# Substitutions in a nanobody against a DUF306 protein

The target is a DUF306 domain-containing protein from *Sorangium cellulosum*. The site is a stretch of β-strands and adjoining loops, with both nonpolar and charged side chains.

Target sequence: MLALLLAIPCYGVPVTASEHDRLASNRLAGTQWVLVSFVEGTTESALPQGTNSTLKFSAGEPPLASGHAGCNWYHGSYRVERDRLSFGPIATTRMACLSEATAQHEPRYLRALETAGVFEVTPGRLTISYGEGRGVLVFRRA

Starting nanobody: QVQLVESGGGLVQAGGSLRLSCAASGSIEDVILEGWYRQAPGKQRELVAAIVGGRIKIYADSVKGRFTLSRDNAKNTVYLQMNSLKPEDTAVYYCNVKLDGRYWGQGTQVTVSS

Folding the sequences together gives this model.
Amino acid sequence: MLALLLAIPCYGVPVTASEHDRLASNRLAGTQWVLVSFVEGTTESALPQGTNSTLKFSAGEPPLASGHAGCNWYHGSYRVERDRLSFGPIATTRMACLSEATAQHEPRYLRALETAGVFEVTPGRLTISYGEGRGVLVFRRA
Amino acid sequence: QVQLVESGGGLVQAGGSLRLSCAASGSIEDVILEGWYRQAPGKQRELVAAIVGGRIKIYADSVKGRFTLSRDNAKNTVYLQMNSLKPEDTAVYYCNVKLDGRYWGQGTQVTVSS
């Protein structure tokens, strides 16, 4: 039995196509973003003045997303499969927003994340389609 | 800085077609939104069609099925093909690009006669 070690080449087990696709497709890990456009249908929403909505993807395990939604901080798990992005349940802090604009923006932003689907990322831009194509979030790199 | 050069407007009979062009000078690699707005007399400027986040095409309900966006990346140009034109499409059409700010073309008049 040990004599076969000289006749059997030591090969790594190849990564399957599914595992390769999963590993290659987490291009969001370690990135940070600032929301710059929020579109629903053909309406581009005004973003609140004096605050930002931000989105950070952890590089580690578990894969956690976090950020500022306008006046509250949020976090949840995230999953990337090829060009699709999804978030687990999102938890928030519970501060009252100082402006009506921010108070209206924050829940819409978080609901958009909860319905995230197809995404595209470049060195400077992240685009997330949400609501099964009803809208789009566009981010600049932080 | 980005400069936008529009062309293709004019006068056309109802049921006719026009093709608008918007050529961008300068870098728009990470464009947030690019497309067309229009403003008829006495009305607010409205979005007609746009490419959002470099990929997602959106259209106003009033033009869906009649207008088609396309992009020539090599020429840095966005086209709006307008078919089955109606008098209510009469407006000044503006090219718009959103990057670190908004850039607007000068506008081109489209007039659709009955």
């Amino acid at each position: 039995m040990l004599a076969l070690l000289l006749a059997i080449p030591c090969y790594g087990v190849p990564v399957t196509a599914s595992e390769h696709d999963r590993l290659a497709s987490n291009r969001l890990a370690g990135t940070q973003w600032v929301l710059v456009s929020f579109v629903e249908g053909t309406t581009e929403s005004a973003l609140p003045q004096g605050t930002n909505s931000t989105l950070k993807f952890s590089a580690g395990e578990p894969p956690l997303a976090s950020g500022h939604a306008g006046c509250n901080w949020y976090h949840g798990s995230y999953r990337v499969e090829r060009d699709r992005l999804s978030f687990g349940p999102i938890a928030t802090t519970r501060m009252a927003c100082l402006s009506e604009a921010t108070a209206q923006h924050e829940p819409r932003y978080l609901r958009a994340l909860e319905t995230a689907g197809v995404f595209e990322v470049t060195p400077g831009r992240l685009t997330i389609s949400y609501g099964e194509g009803r809208g789009v979030l566009v981010f600049r790199r932080a | 800085q980005v400069q936008l050069v529009e062309s293709g407007g004019g006068l056309v009979q109802a049921g006719g077609s026009l093709r608008l062009s918007c050529a961008a000078s300068g870098s728009i690699e990470d464009v947030i939104l690019e497309g067309w707005y229009r403003q008829a007399p006495g009305k607010q400027r409205e979005l007609v069609a746009a490419i959002v986040g470099g990929r997602i095409k959106i259209y106003a309900d009033s033009v869906k099925g009649r207008f088609t966006l396309s992009r020539d990346n090599a020429k840095n140009t966005v086209y709006l093909q307008m078919n089955s034109l109606k008098p209510e499409d009469t407006a000044v059409y503006y090219c718009n690009v959103k990057l670190d700010g908004r850039y607007w073309g000068q506008g081109t008049q489209v007039t659709v006669s009955s």

All structures and binding outcomes here are computed, not measured. Numbering runs sequentially along each chain rather than by an antibody scheme. Substitutions are always in the nanobody, and target residues are marked as such. Each round is compared with the incumbent, the best design so far.

## Round 1: V52I, Y59F

Q: In CDR2, V52 rests on target V136 and Y59 grazes target T42. What do V52I and Y59F do?

A: The variant ranks worse and is dropped. Both residues keep the same contacts, which leaves the loss unexplained.

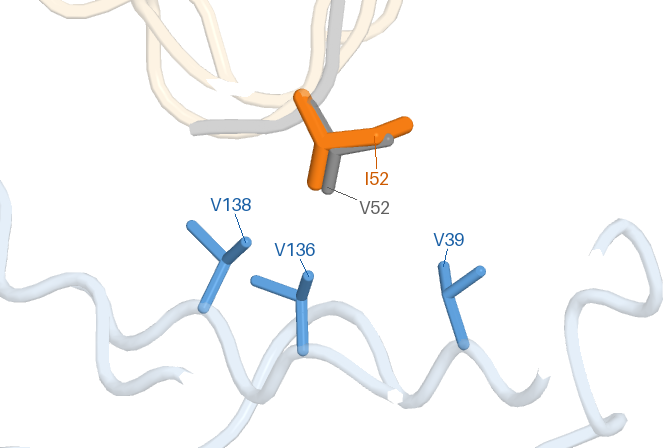
V52I near target V39, V136 and V138, with the old side chain gray, the new one orange and target residues blue. Dashes in these pictures mark polar contacts in a single prediction; a bond that most other predictions lack is treated as absent in the text.

## Round 2: E29D, I32W, L99D

Q: I32 in CDR1 lies against target V36 and V138, while E29 (CDR1) and L99 (CDR3) lack steady partners. How do E29D, I32W and L99D fare?

A: Predicted binding is weaker. W32 meets target V39, E44, R125 and V138, and D99 makes a backbone hydrogen bond to target R125, but V31 and G53 lose theirs. The nanobody shifts, perhaps to accommodate the bulky tryptophan.

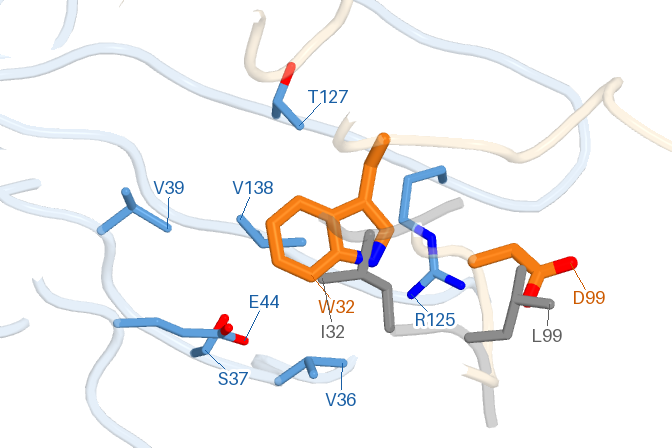
I32W and L99D with target V36, V39, E44, R125 and V138.

## Round 3: G54E, I56F

Q: In CDR2, G54 brushes target R125 and I56 sits on target V136. What follows from G54E and I56F?

A: This design ranks better and becomes the incumbent. F56 covers target S129 and V136, and both E54 and R55 form backbone hydrogen bonds to target E120. These bonds and the broader aromatic surface may outweigh the hydrogen bonds lost by G53 and K98.

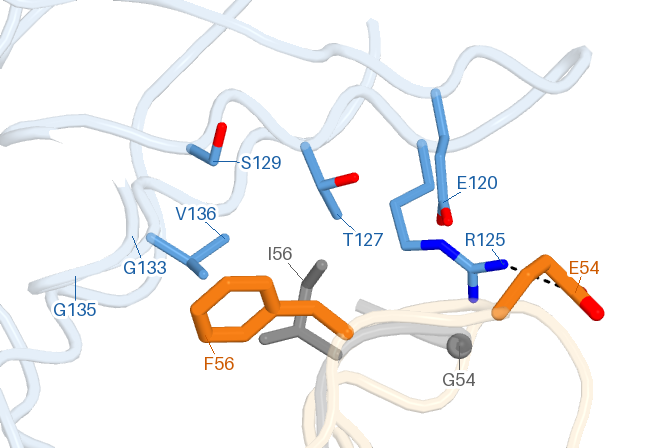
G54E and I56F with target E120, R125, S129 and V136.

## Round 4: V31A, V52S, R55K

Q: V31 in CDR1 grazes target R125, V52 contacts target V39 and V136, and R55 in CDR2 forms a salt bridge with target E120. What about V31A, V52S and R55K?

A: The variant is expected to be a weaker binder. S52 hydrogen-bonds to target T127, and K55 pairs with target D83 but lacks the backbone bond to target E120. Losing that bond, or the nonpolar cover over the valines, could be responsible.

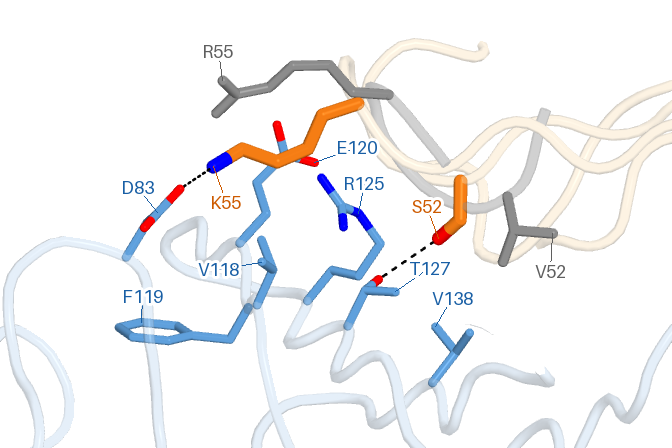
V52S and R55K with target D83, V118, E120 and T127.

## Round 5: G53V, E54T

Q: G53 in CDR2 skims target E120 and T127, and E54 has a backbone bond to target E120. What happens with G53V and E54T?

A: The design ranks far worse. It cannot be placed reliably on the target, so there are no contacts to interpret. Position 53 may need glycine's small size or flexibility.

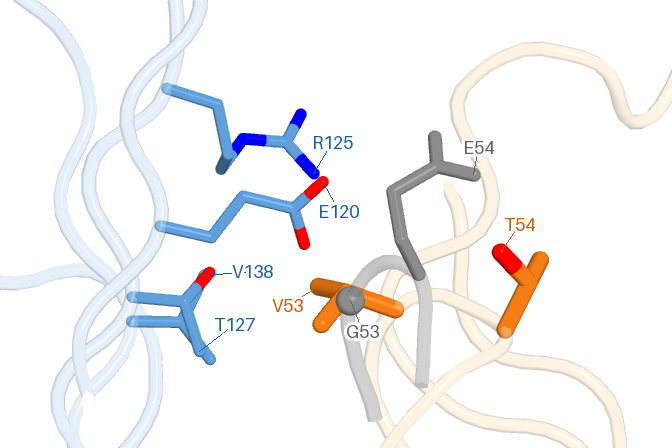
G53V and E54T with target E120, R125 and T127.

## Round 6: D30S, R55H, R102H

Q: D30 in CDR1 leans on target G124 and R125. R55 and CDR3's R102 form salt bridges with target E120 and E44, respectively. How do D30S, R55H and R102H compare?

A: They are predicted to destabilize the complex. S30 makes a backbone bond to target R125, and H55 keeps the one to target E120. Both salt bridges disappear with the mostly neutral histidines, which may contribute.

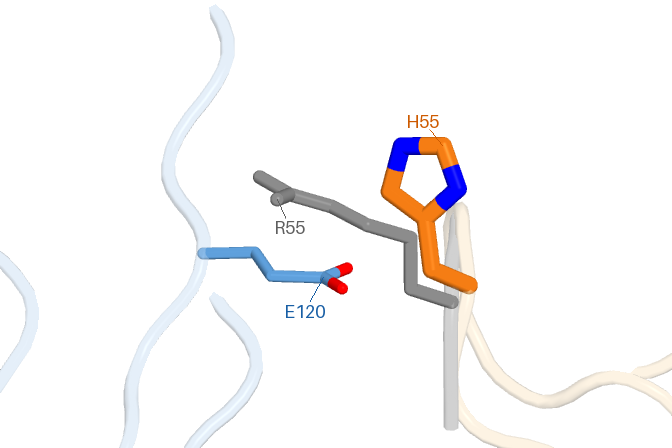
R55H beside target E120.

## Round 7: I32T, R55G, Y59I

Q: I32 touches target V36, S37 and V138, R55 holds target E120, and Y59 brushes target T42. What comes of I32T, R55G and Y59I?

A: Predicted binding is much weaker. T32 hydrogen-bonds to target S37, but G55 has no lasting contact. A looser CDR2 and a more polar residue against the valines are both plausible causes.

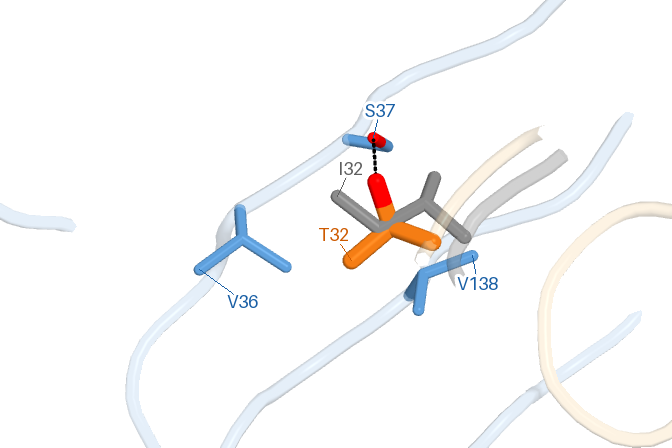
I32T with target V36, S37 and V138.

## Round 8: R55S, Y59F, R102K

Q: R55 pairs with target E120 and R102 with target E44, while Y59 just reaches target T42. What do R55S, Y59F and R102K do?

A: Predicted binding is about unchanged, so the incumbent stays. S55 keeps the backbone bond to target E120 and adds another hydrogen bond, which may make up for the lost salt bridge. K102 preserves the charge pair with target E44.

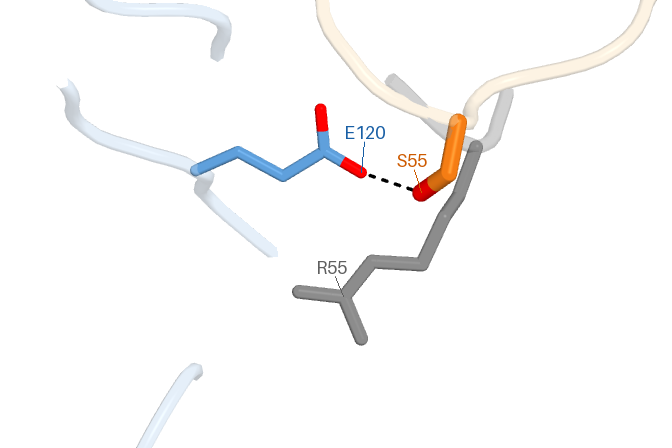
R55S beside target E120.

## Round 9: D30S, R55H

Q: D30 rests against target G124 and R125, and R55 engages target E120. How do D30S and R55H fare with R102 intact?

A: The variant ranks worse, so this pair is unfavorable even without R102H. H55 hydrogen-bonds to target E120, while S30 only grazes target R125. Since round 8 tolerates losing R55, suspicion falls on D30S, though it is not isolated.

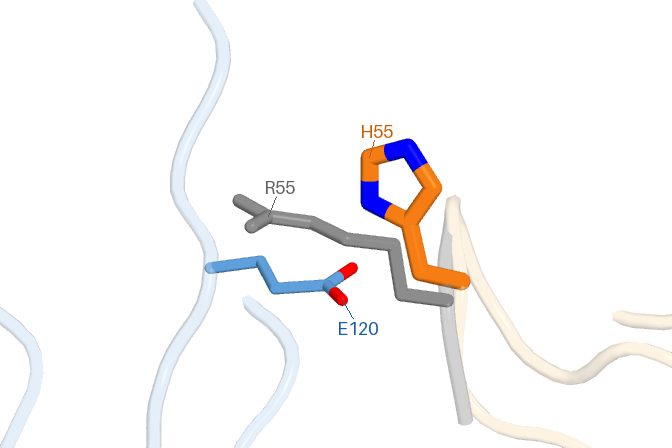
R55H next to target E120.

## Round 10: D30T, E54W, I58V

Q: D30 meets target G124 and R125, E54 bonds to target E120, and CDR2's I58 skims target V39, G41 and T42. What follows from D30T, E54W and I58V?

A: A much weaker binder is expected. V58 settles on target G41, but T30 and W54 make only glancing contacts, suggesting that both CDR1 and CDR2 lose their grip.

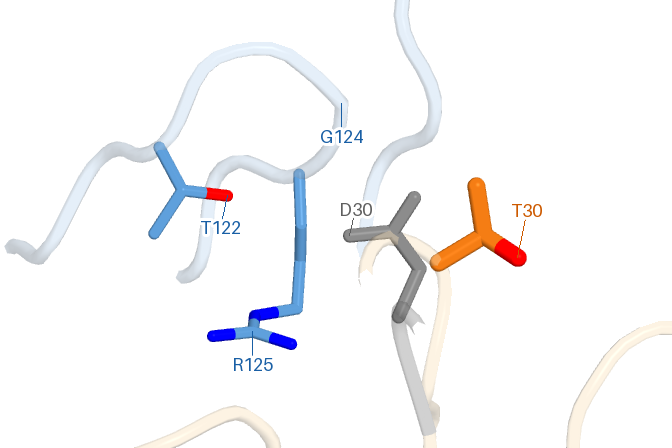
D30T with target T122, G124 and R125.

## Round 11: I32M, V52I

Q: I32 lies on target V36, S37 and V138, and V52 on target V39 and V136. What happens with I32M and V52I?

A: The pair is predicted to stabilize the complex and is carried forward. M32 spans target V36, R125, V138 and R140, I52 keeps both valine contacts, and D30 gains a hydrogen bond to the backbone of target G124. Flexible methionine may follow this surface better, although neither substitution is tested alone.

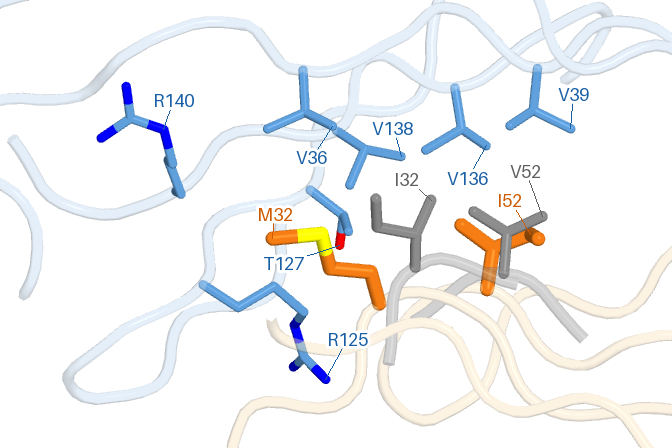
I32M and V52I with target V36, V39, R125, V136, V138 and R140.

## Round 12: M32W, K98Q

Q: M32 stretches across target V36, R125, V138 and R140, and K98 in CDR3 forms a salt bridge with target E44. What about M32W and K98Q?

A: This variant ranks far worse. Q98 offers target E44 only a hydrogen bond, W32 trades target R140 for target S37, and D30 loses its bonds to target T122 and G124. Both the ring's bulk and the missing charge may matter.

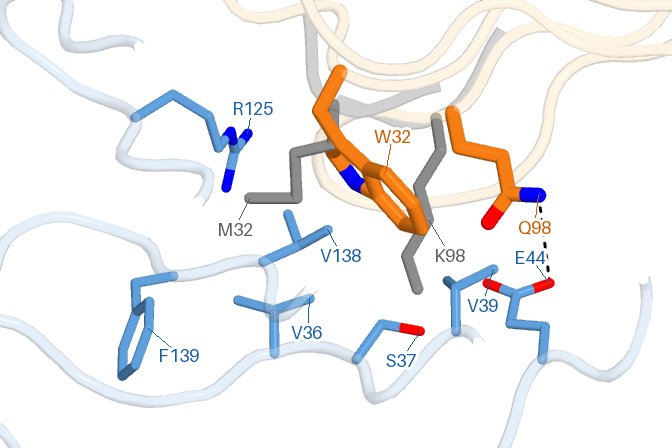
M32W and K98Q with target V36, S37, E44, R125 and V138.

## Round 13: V31T, R55G

Q: V31 has a backbone bond to target R125, and R55 forms salt bridges with target D83 and E120. How do V31T and R55G compare?

A: Predicted binding is far weaker, and no trustworthy arrangement of the complex emerges. As in round 7, glycine at 55 may leave CDR2 too mobile.

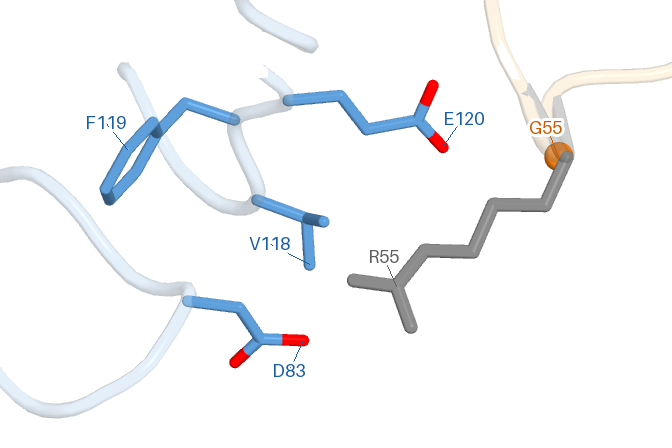
R55G with target D83, V118, F119 and E120.

## Round 14: I28L, L33I, R55S

Q: In CDR1, I28 has no steady partner and L33 brushes target E44. R55 pairs with target D83 and E120. What comes of I28L, L33I and R55S?

A: The design is expected to be a stronger binder and takes over as incumbent. I33 presses against target E44, S55 makes backbone and side-chain hydrogen bonds to target E120, and L28 stays off the interface. Serine again seems an adequate replacement, and closer packing at 33 may help, but the credit cannot be divided.

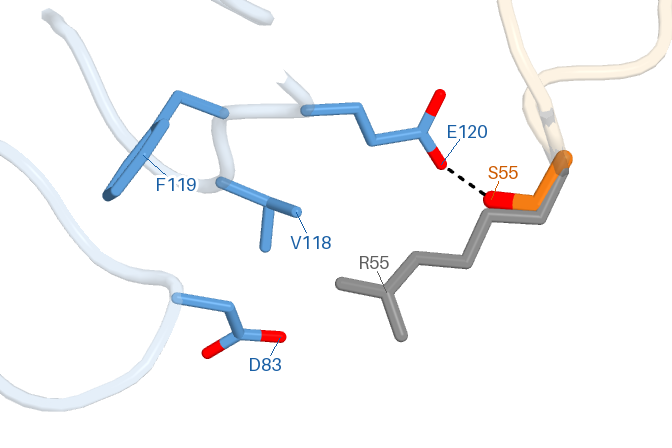
R55S with target D83, V118, F119 and E120.

## Round 15: S55G, F56L, R102M

Q: S55 bonds to target E120, F56 covers target S129, G133 and V136, and R102 pairs with target E44. What do S55G, F56L and R102M do?

A: They are predicted to destabilize the complex greatly, and the nanobody's placement becomes uncertain. Removing a hydroxyl, an aromatic ring and a charge together probably takes away too much support.

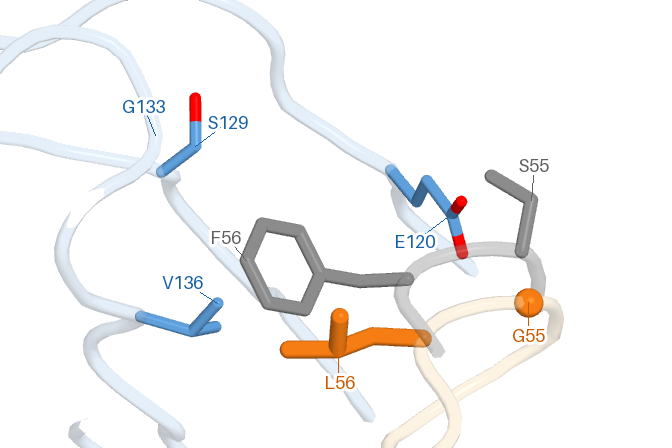
S55G and F56L with target E120, S129, G133 and V136.

## Round 16: M32W, G53L, E54I

Q: M32 contacts target V36, R125, V138 and R140, and G53 skims target E120, R125 and T127. E54 bonds to target E120 despite their like charges, and pairs with target R125. How do M32W, G53L and E54I fare?

A: The variant ranks much worse. L53 spreads over target E120, T122 and R125 to T127, but W32 leaves target V36 and R140, I54 cannot form the salt bridge, and D30 loses its hydrogen bonds. The added bulk may lever CDR1 away.

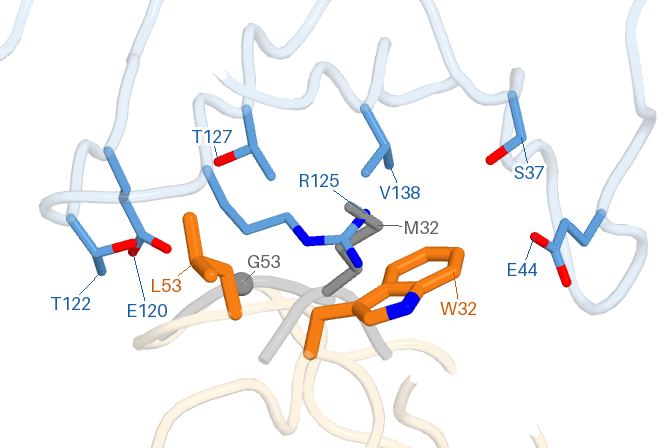
M32W and G53L with target E44, E120, T122, R125, T127 and V138.

## Round 17: D30T, G53Y

Q: D30 hydrogen-bonds to target T122 and G124, while G53 lightly touches target E120, R125 and T127. What happens with D30T and G53Y?

A: Predicted binding is much weaker, with no dependable model of the complex. Tyrosine may not fit at 53, and threonine may fail to reproduce aspartate's bonds.

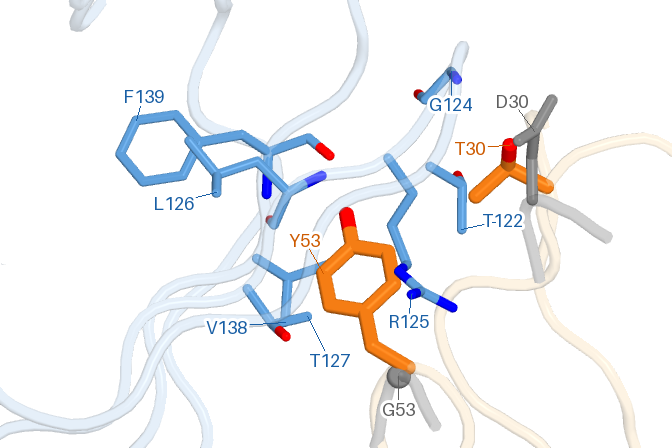
D30T and G53Y, overlaid on the incumbent's pose, with target T122, G124, R125 and T127.

## The resulting design

The best design overall comes from round 14. It carries I28L, I32M, L33I, V52I, G54E, R55S and I56F, ranks far better than the start, and has a confidently predicted interface.

Final nanobody: QVQLVESGGGLVQAGGSLRLSCAASGSLEDVMIEGWYRQAPGKQRELVAAIIGESFKIYADSVKGRFTLSRDNAKNTVYLQMNSLKPEDTAVYYCNVKLDGRYWGQGTQVTVSS

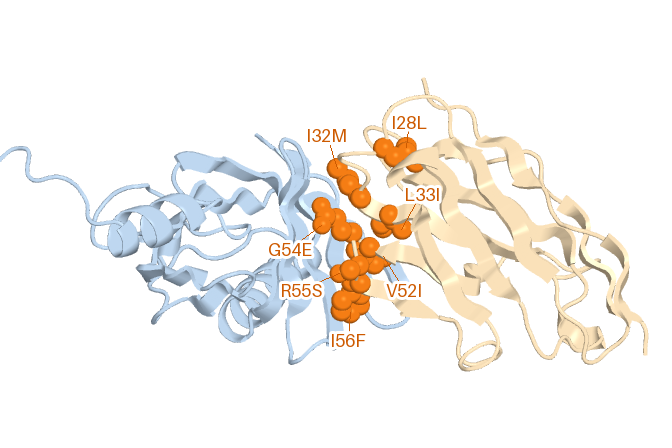
The final complex, with the target pale blue, the nanobody pale orange and side chains that differ from the start as orange spheres.

## What this target wants

Because substitutions come in groups, these preferences are inferences. Over target V36, V39, V136 and V138, the predictions favor fitted nonpolar side chains: methionine at nanobody position 32, an aliphatic residue at 52 and phenylalanine at 56.

Around that patch, they favor polar partners: D30 for target T122 and G124, E54 for target R125, and a hydrogen-bonding serine at 55 for target E120. Target E44 is met by positive charges at 98 and 102, with I33 alongside.

The predictions disfavor designs with tryptophan or threonine at 32, serine at 52, glycine at 55, or serine or threonine at 30. They also favor keeping glycine at 53, even where a larger residue touches more of the target.